A binder for the bacterial small ribosomal subunit protein bS6 has to satisfy several kinds of chemistry at once. The site is built on a β-sheet whose aliphatic and aromatic side chains lie among charged ones, with a strand edge that offers backbone hydrogen bonds and a helix alongside. Covering the nonpolar surface means approaching polar groups that need either water or a partner. The structures and binding effects described here all come from computation, and none has been measured.

The target sequence is: MKQNLYETIIIIDPQLDQEKIEELVNKIQKIITDSGGSIRKVDQWGKKRMAYEIKKKQYGYYIYFFYESDGSVIDAIGKDFRLNEFILRDLTVKLDMKAVRQMEKGKIVDFRKFGRMNQNRMHRANA

The starting design, an 81-residue minibinder, is: PSLMEHVEALRQLALSAVLYLIDGGDVENAKEIAKEIRDILNKVPGLREVELTYVGSDGKEVTMTHKDFLKKFEAEIKKNQ

The two are predicted to dock like this:
């Protein structure tokens, strides 16, 4: 069972009322926990001006999720996000926990060797 | 602060920086984010080589070390000053 650290930002319709916002937050948290993940932090960053319009909106409401899970959560969240008309945009960032676990064990790890293997993403980009 | 506390802080700052790279934003806020990332990477040098993966503005996955990411982020900030 491989656990990763994930952070997800969603940008939602800024006209959505607070009750609906809380329902969405609870739903996303449930998807994460149902996938075997655990929530570390949820922050509502609030209404922010976007650099460019999305669906004719210049402002979005930003919500931040910080959690641990295996990779199955990404597919589950992605399916939900694509079906939700109020989500204008989403972004997920993953941290590779291998090096962090080695540092916790007190071992010196060659991070550059591991990183070089991941830098060859061109094979995956041709798909 | 523990290793995980540094990792959690770094993650939140890195995500904000990725949002800046994709969507733009306030240059002065971006400068502060860059400074805080740099401070963490100086306090815990092993984190420099830890990778992050995100989807860039062209829709493709981007993976790089935090060291390289900070360089990219700082370069973008300079272009927008």
């Amino acid at each position: 069972m491989k656990q990763n650290l994930y952070e997800t930002i969603i940008i939602i319709d800024p006209q959505l009322d607070q009750e609906k916002i809380e329902e969405l937050v609870n739903k996303i948290q449930k998807i994460i926990t149902d996938s075997g993940g655990s929530i570390r932090k949820v922050d509502q960053w609030g209404k922010k001006r976007m650099a460019y319009e999305i669906k004719k909106k210049q402002y979005g409401y930003y919500i931040y999720f910080f959690y641990e899970s295996d990779g199955s959560v990404i597919d589950a969240i992605g399916k939900d996000f694509r079906l939700n008309e109020f989500i204008l945009r989403d972004l997920t960032v993953k941290l590779d926990m291998k090096a962090v676990r080695q540092m916790e064990k007190g071992k010196i790890v060659d991070f550059r060797k591991f990183g070089r293997m991941n830098q060859n993403r061109m094979h995956r980009a041709n798909a | 602060p523990s290793l995980m506390e540094h990792v959690e802080a770094l993650r939140q700052l890195a995500l904000s920086a990725v949002l800046y790279l994709i969507d733009g934003g306030d240059v002065e806020n971006a400068k502060e984010i860059a400074k805080e990332i740099r401070d963490i990477l100086n306090k815990v040098p092993g984190l420099r080589e830890v990778e992050l993966t995100y989807v860039g503005s062209d829709g493709k996955e981007v993976t790089m070390t935090h060291k390289d990411f900070l360089k990219k982020f700082e370069a973008e900030i300079k272009k927008n000053q």

The binder lays its first helix across the sheet, with Leu15, Val18 and Leu19 over a patch formed by target Ile9, Leu91 and Val93. On either side, binder Arg11 and Asp23 form salt bridges with target Glu7 and Arg89, respectively. The binder's first strand pairs with the backbone of target Lys94 and Asp96. Each mutant is made from and compared with the reference, the best design so far, which is initially the starting design.

The mutation L19M gives a predicted loss. Binder Leu19 rests against target Ile9 and Leu91, whereas the mutant cannot be placed reliably on the target. Methionine is similarly nonpolar but more flexible, and in this setting it may hold the helix less firmly. The reference is unchanged.

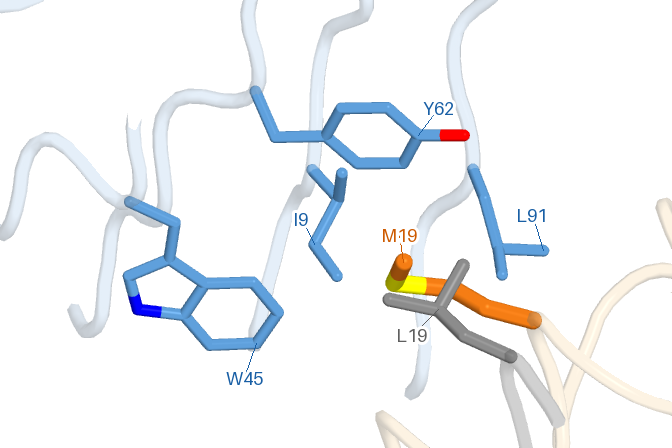
L19M near target Ile9, Trp45, Tyr62 and Leu91, with the old side chain in gray, the new one in orange and target residues in blue. Dashes in these pictures mark polar contacts in a single prediction; only those that persist from model to model count as bonds in the text.

The E51Q mutant is expected to be a weaker binder. Glu51, in the binder's first strand, shares a backbone hydrogen bond with target Asp96, which brings their negative charges close together. A neutral amide ought to ease that repulsion, yet no dependable binding geometry emerges. The contacts do not explain the loss, and the mutation is dropped.

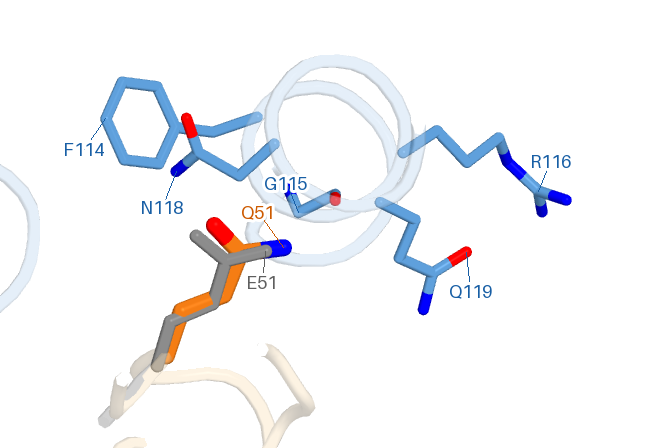
E51Q laid onto the reference pose, with target Phe114, Arg116, Asn118 and Gln119.

Combining R11E, I22M, E49D and E51N leaves predicted binding about the same. Binder Glu11 replaces the salt bridge to target Glu7 with a like-charge pairing, and the binder shifts. Its Asn51 keeps the backbone bond to target Asp96 without the opposing negative charge, while its positions 22 and 49 remain marginal to the interface. Costs and benefits may cancel here, and the reference stands.

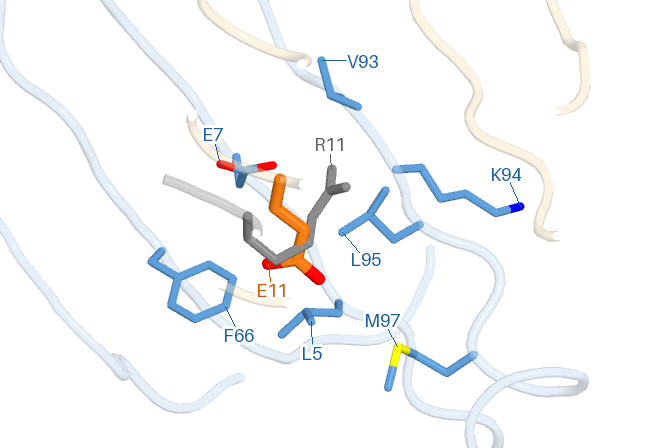
R11E among target Leu5, Glu7, Phe66 and Leu95.

G46I, in the binder's third helix, brings a predicted loss. The glycine only grazes target Met103, and with isoleucine the complex has no well-defined arrangement. A bulky branched side chain may not fit in this space, so the glycine stays.

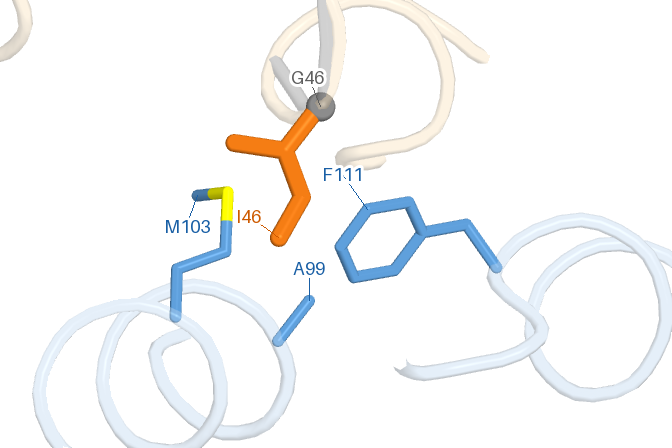
G46I laid onto the reference pose, near target Ala99, Met103 and Phe111.

With D23I, G24A, E61V and D68E, the design is expected to bind more weakly. Binder Asp23 gives up its salt bridge to target Arg89, and the neighboring loop loses a flexible glycine that brushes target Ala51. The other two positions have no lasting target contact in the reference. Because the mutant's placement is uncertain and the mutations come together, none can be singled out, and none is kept.

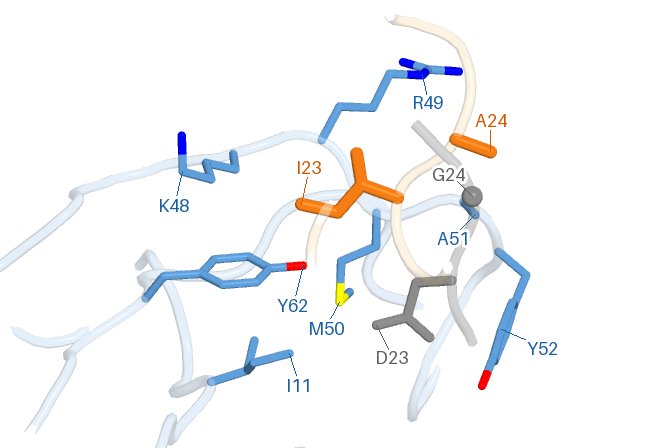
D23I and G24A laid onto the reference pose, near target Ile11, Ala51, Tyr52 and Tyr62.

The set L15F, L19M, D23F and E51N produces a large predicted gain. Binder Phe15 covers target Glu7, Ile9, Tyr64 and Val93, much as leucine did. Binder Phe23 trades the salt bridge for packing against target Ile9, Ile11, Arg89 and Leu91, while Met19 of the binder turns toward target Trp45. Binder Asn51 preserves the backbone bond to target Asp96 without the repulsion. Elsewhere, binder Met4 reaches target Glu104, and binder Ile22 gains a backbone hydrogen bond to target Arg89.

The aromatic rings plausibly cover the sheet more fully, although the credit belongs to the set as a whole. L19M, unfavorable alone, is accommodated here, which suggests that its effect depends on its neighbors. This mutant becomes the reference.

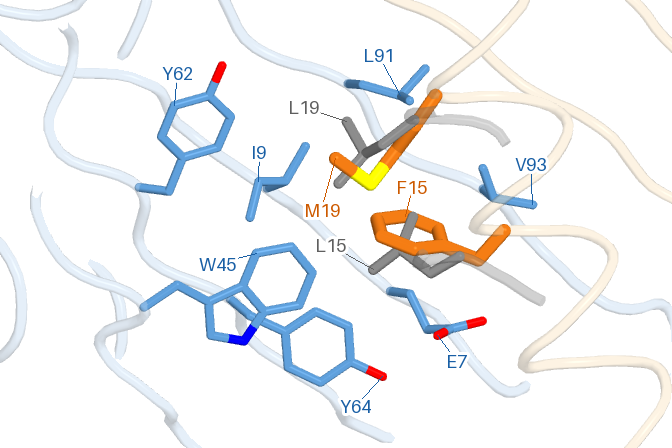
L15F and L19M with target Glu7, Ile9, Trp45, Tyr64, Leu91 and Val93.

F23P is expected to make a far weaker binder. It removes the ring that spans target Ile9, Ile11, Arg89 and Leu91, and no reliable docking remains. Proline also lacks the amide hydrogen that a helix uses, so lost packing and a distorted backbone may both contribute. Binder Phe23 is retained.

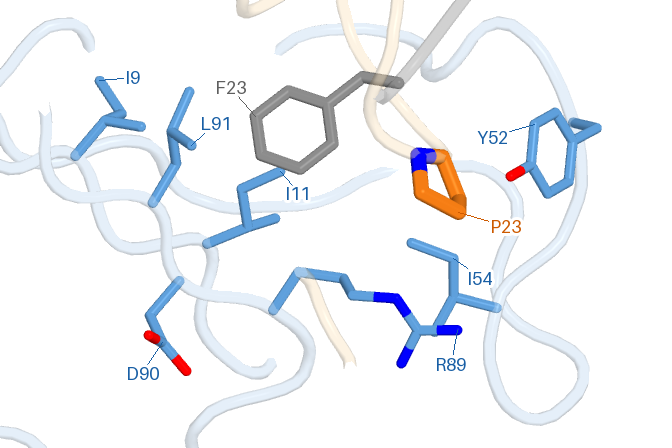
F23P beside target Ile9, Ile11, Arg89 and Leu91.

For I40V, the prediction is essentially unchanged. Neither side chain at this position in the binder's second helix makes persistent contact with the target, and the missing methyl group appears to matter little. The reference keeps its isoleucine.

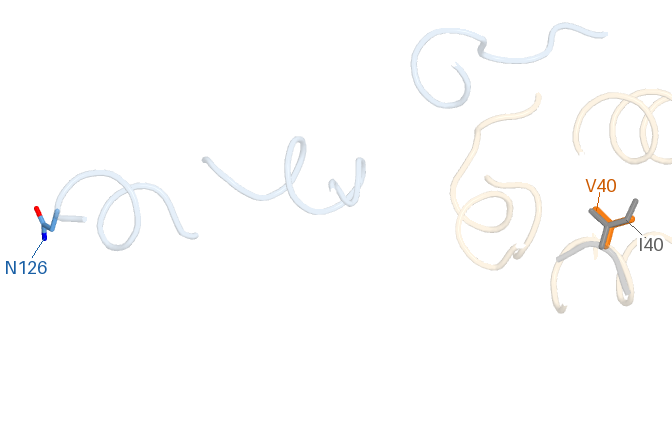
I40V shown with target Asn126.

R11Q makes no appreciable difference to predicted binding. Binder Arg11 has a salt bridge to target Glu7 and a hydrogen bond to target Tyr64. Glutamine gives up both, but still lies against target Glu7 and Phe66 and adds Leu5, while binder Val55 picks up target Ile74. The salt bridge thus seems dispensable when a neutral polar side chain maintains the packing. The mutation is not carried forward.

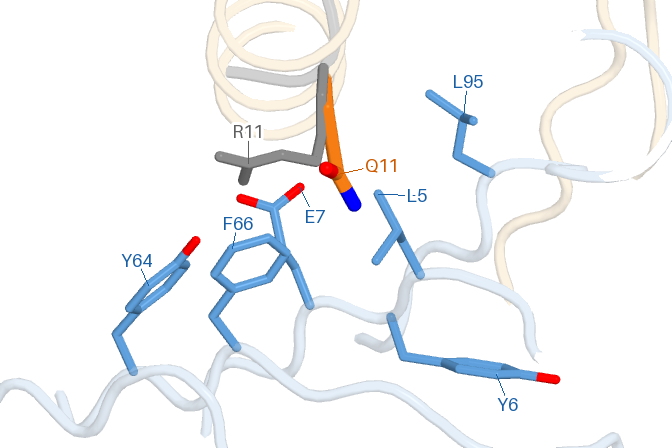
R11Q among target Leu5, Glu7, Tyr64 and Phe66.

Together, M4F, F15L, F23E and D39E cause a large predicted loss. The binder gives up both rings over the sheet and alters Met4, which touches target Val100 and Glu104; its position 39 lies outside the interface. The mutant has no trustworthy pose. A carboxylate beside target Ile9, Ile11 and Leu91 would be costly to bury, though that effect is not isolated. The reference stands.

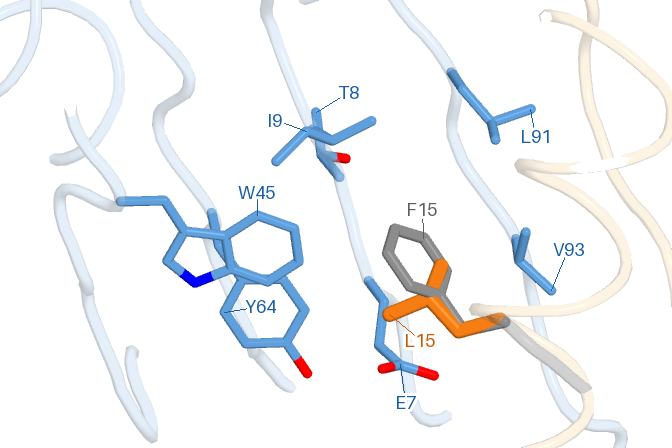
F15L laid onto the reference pose, with target Glu7, Ile9, Tyr64 and Val93.

R11E on its own is expected to yield a much weaker binder. The glutamate still packs, against target Glu7 and Leu95, but now presents a negative charge to Glu7. The binder shifts, and its Ile22 loses the backbone hydrogen bond to target Arg89. Since the similarly sized glutamine is tolerated, repulsion is a likelier cause than the missing salt bridge. The earlier combination containing R11E may have masked this cost through its other mutations or its different starting interface. Binder Arg11 stays.

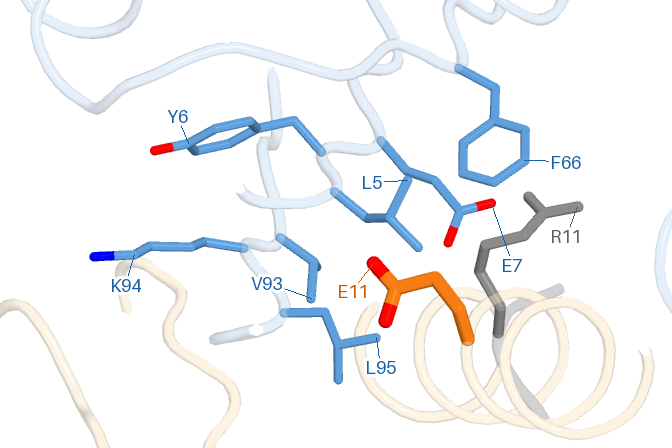
R11E beside target Leu5, Glu7, Phe66 and Leu95.

V18A, in the first helix, gives a predicted gain. The valine presses on target Leu91 and Val93, which alanine scarcely reaches. In exchange, binder Phe15 extends its packing to target Leu91, and binder Phe23 to target Asp90. The smaller side chain probably lets the neighboring rings settle closer to the sheet, so giving up one contact can improve the overall fit. This mutant is the new reference.

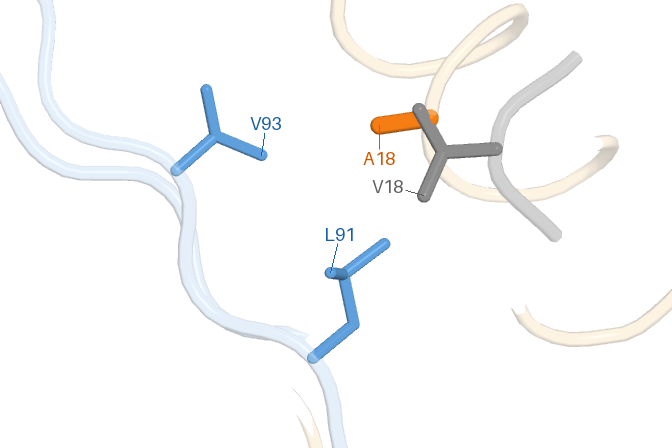
V18A facing target Leu91 and Val93.

The V55R mutant is predicted to bind about as well as the reference. In the binder's first strand, arginine retains valine's packing on target Ile74 and its backbone bond to target Thr92, and adds a hydrogen bond to the Ile74 backbone and a salt bridge to target Asp75. The cost of desolvating and ordering a long charged side chain may offset these additions. Valine is kept.

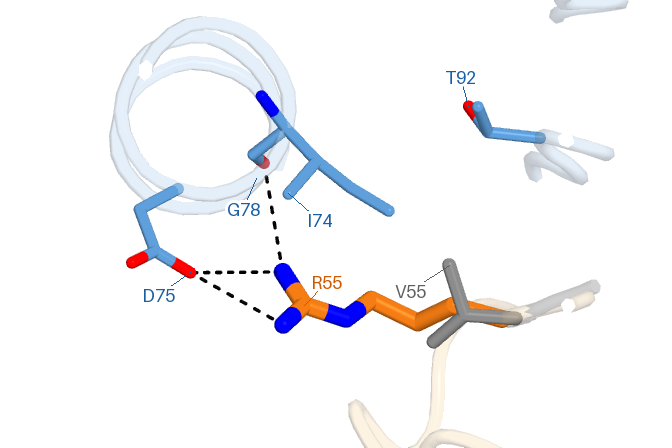
V55R with target Ile74, Asp75 and Thr92.

D39P results in a predicted loss. Neither residue engages the target steadily, but proline may distort the binder's second helix and so disturb the interface indirectly. Contacts are gained around the binder's first strand, while its Arg11 leaves target Leu95 and its Phe15 leaves target Leu91. The mutation is dropped.

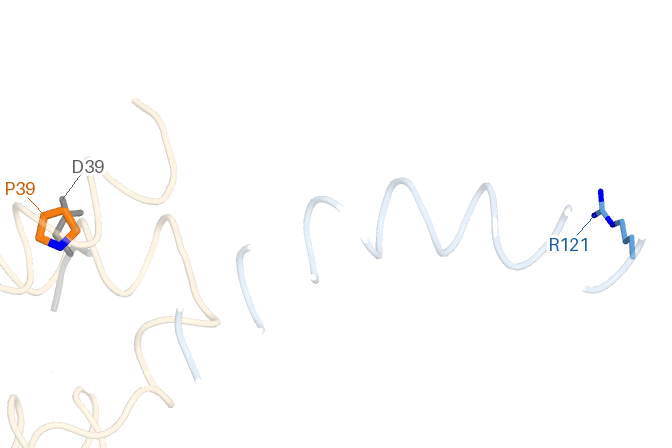
D39P shown with target Arg121.

A mutant carrying H6L, V7K, D39S and V50I is expected to be a far weaker binder. In the reference, binder Val7 touches target Val100, and binder Val50 touches target Ala99 and Val100. Neither replacement holds these contacts, and as the binder shifts, its Leu3 parts from target Met103 and Glu104 and its Met4 from Glu104. Binder positions 6 and 39 stay out of contact. Added charge or bulk may dislodge the binder from the target helix, but the causes cannot be separated. The reference is unchanged.

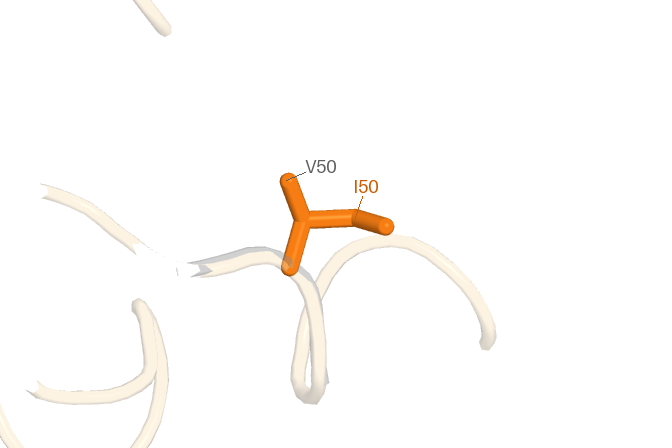
V50I with the old binder laid onto the new pose, where no target residue is near enough to be drawn.

H6Q, F15L, A18V and D39E together lead to a large predicted loss. Binder Leu15 no longer reaches target Leu91, while binder Val18 again bears on Leu91 and Val93. Some contacts appear elsewhere, but binder Asn51 loses its backbone bond to target Asp96. As binder positions 6 and 39 remain off the interface, undoing the pairing of a large ring with a small neighbor is the likeliest explanation. None of these mutations is kept.

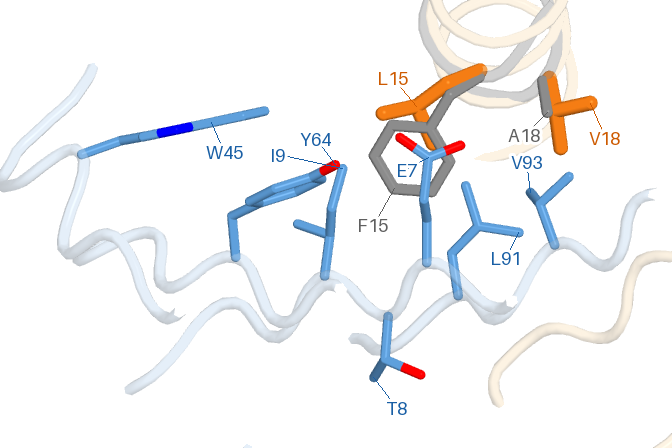
F15L and A18V over target Glu7, Ile9, Tyr64, Leu91 and Val93.

With P1V, F23K, N51K and V55T, much weaker binding is expected. Lysine replaces the binder ring that covers target Ile9, Ile11 and Leu91, and would bring a positive charge near target Arg89. The binder's strand residues that pair with target Asp96 and Thr92 also change, whereas its Pro1 has no regular contact to lose. The mutant cannot be positioned with confidence, so F23K is only a plausible cause. The reference stands.

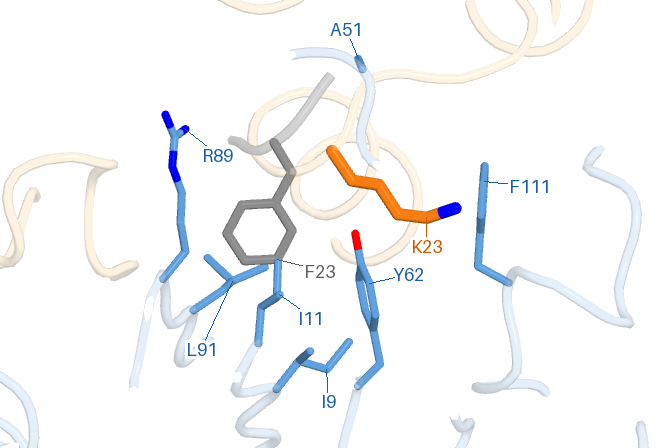
F23K near target Ile9, Ile11, Arg89 and Leu91.

The best design overall is the V18A mutant, which also carries L15F, L19M, D23F and E51N. Its interface is modelled with confidence, and it is expected to be a far stronger binder than the starting design.

Its sequence is: PSLMEHVEALRQLAFSAAMYLIFGGDVENAKEIAKEIRDILNKVPGLREVNLTYVGSDGKEVTMTHKDFLKKFEAEIKKNQ

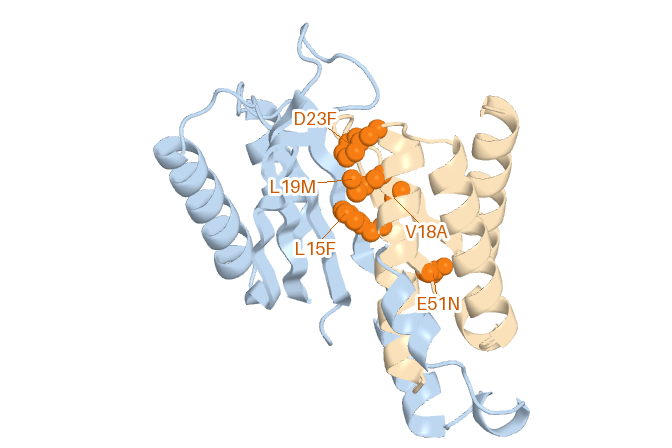
The whole final complex, with the target in pale blue, the binder in pale orange and side chains that differ from the start as orange spheres.

For this target, the predictions favor a helix that covers the sheet around target Ile9, Ile11, Leu91 and Val93 with nonpolar side chains of complementary size: phenylalanine at binder positions 15 and 23, and a small alanine at 18. Methionine at binder position 19 and neutral asparagine at 51 suit this arrangement, although their support, like that of the rings, comes mainly from combined mutations. Binder position 11, facing target Glu7, accepts arginine or glutamine. Binder Leu3, Met4, Val7, Leu47 and Val50 supply nonpolar contacts to the target helix around Val100 and Met103, while binder positions 51, 53 and 55 pair through their backbones with target Asp96, Lys94 and Thr92.

The predictions argue against a negative charge at binder position 11, proline at 23 or 39, isoleucine at 46 and glutamine at 51. They also disfavor combinations that put a charged residue in place of binder Phe23 or Val7.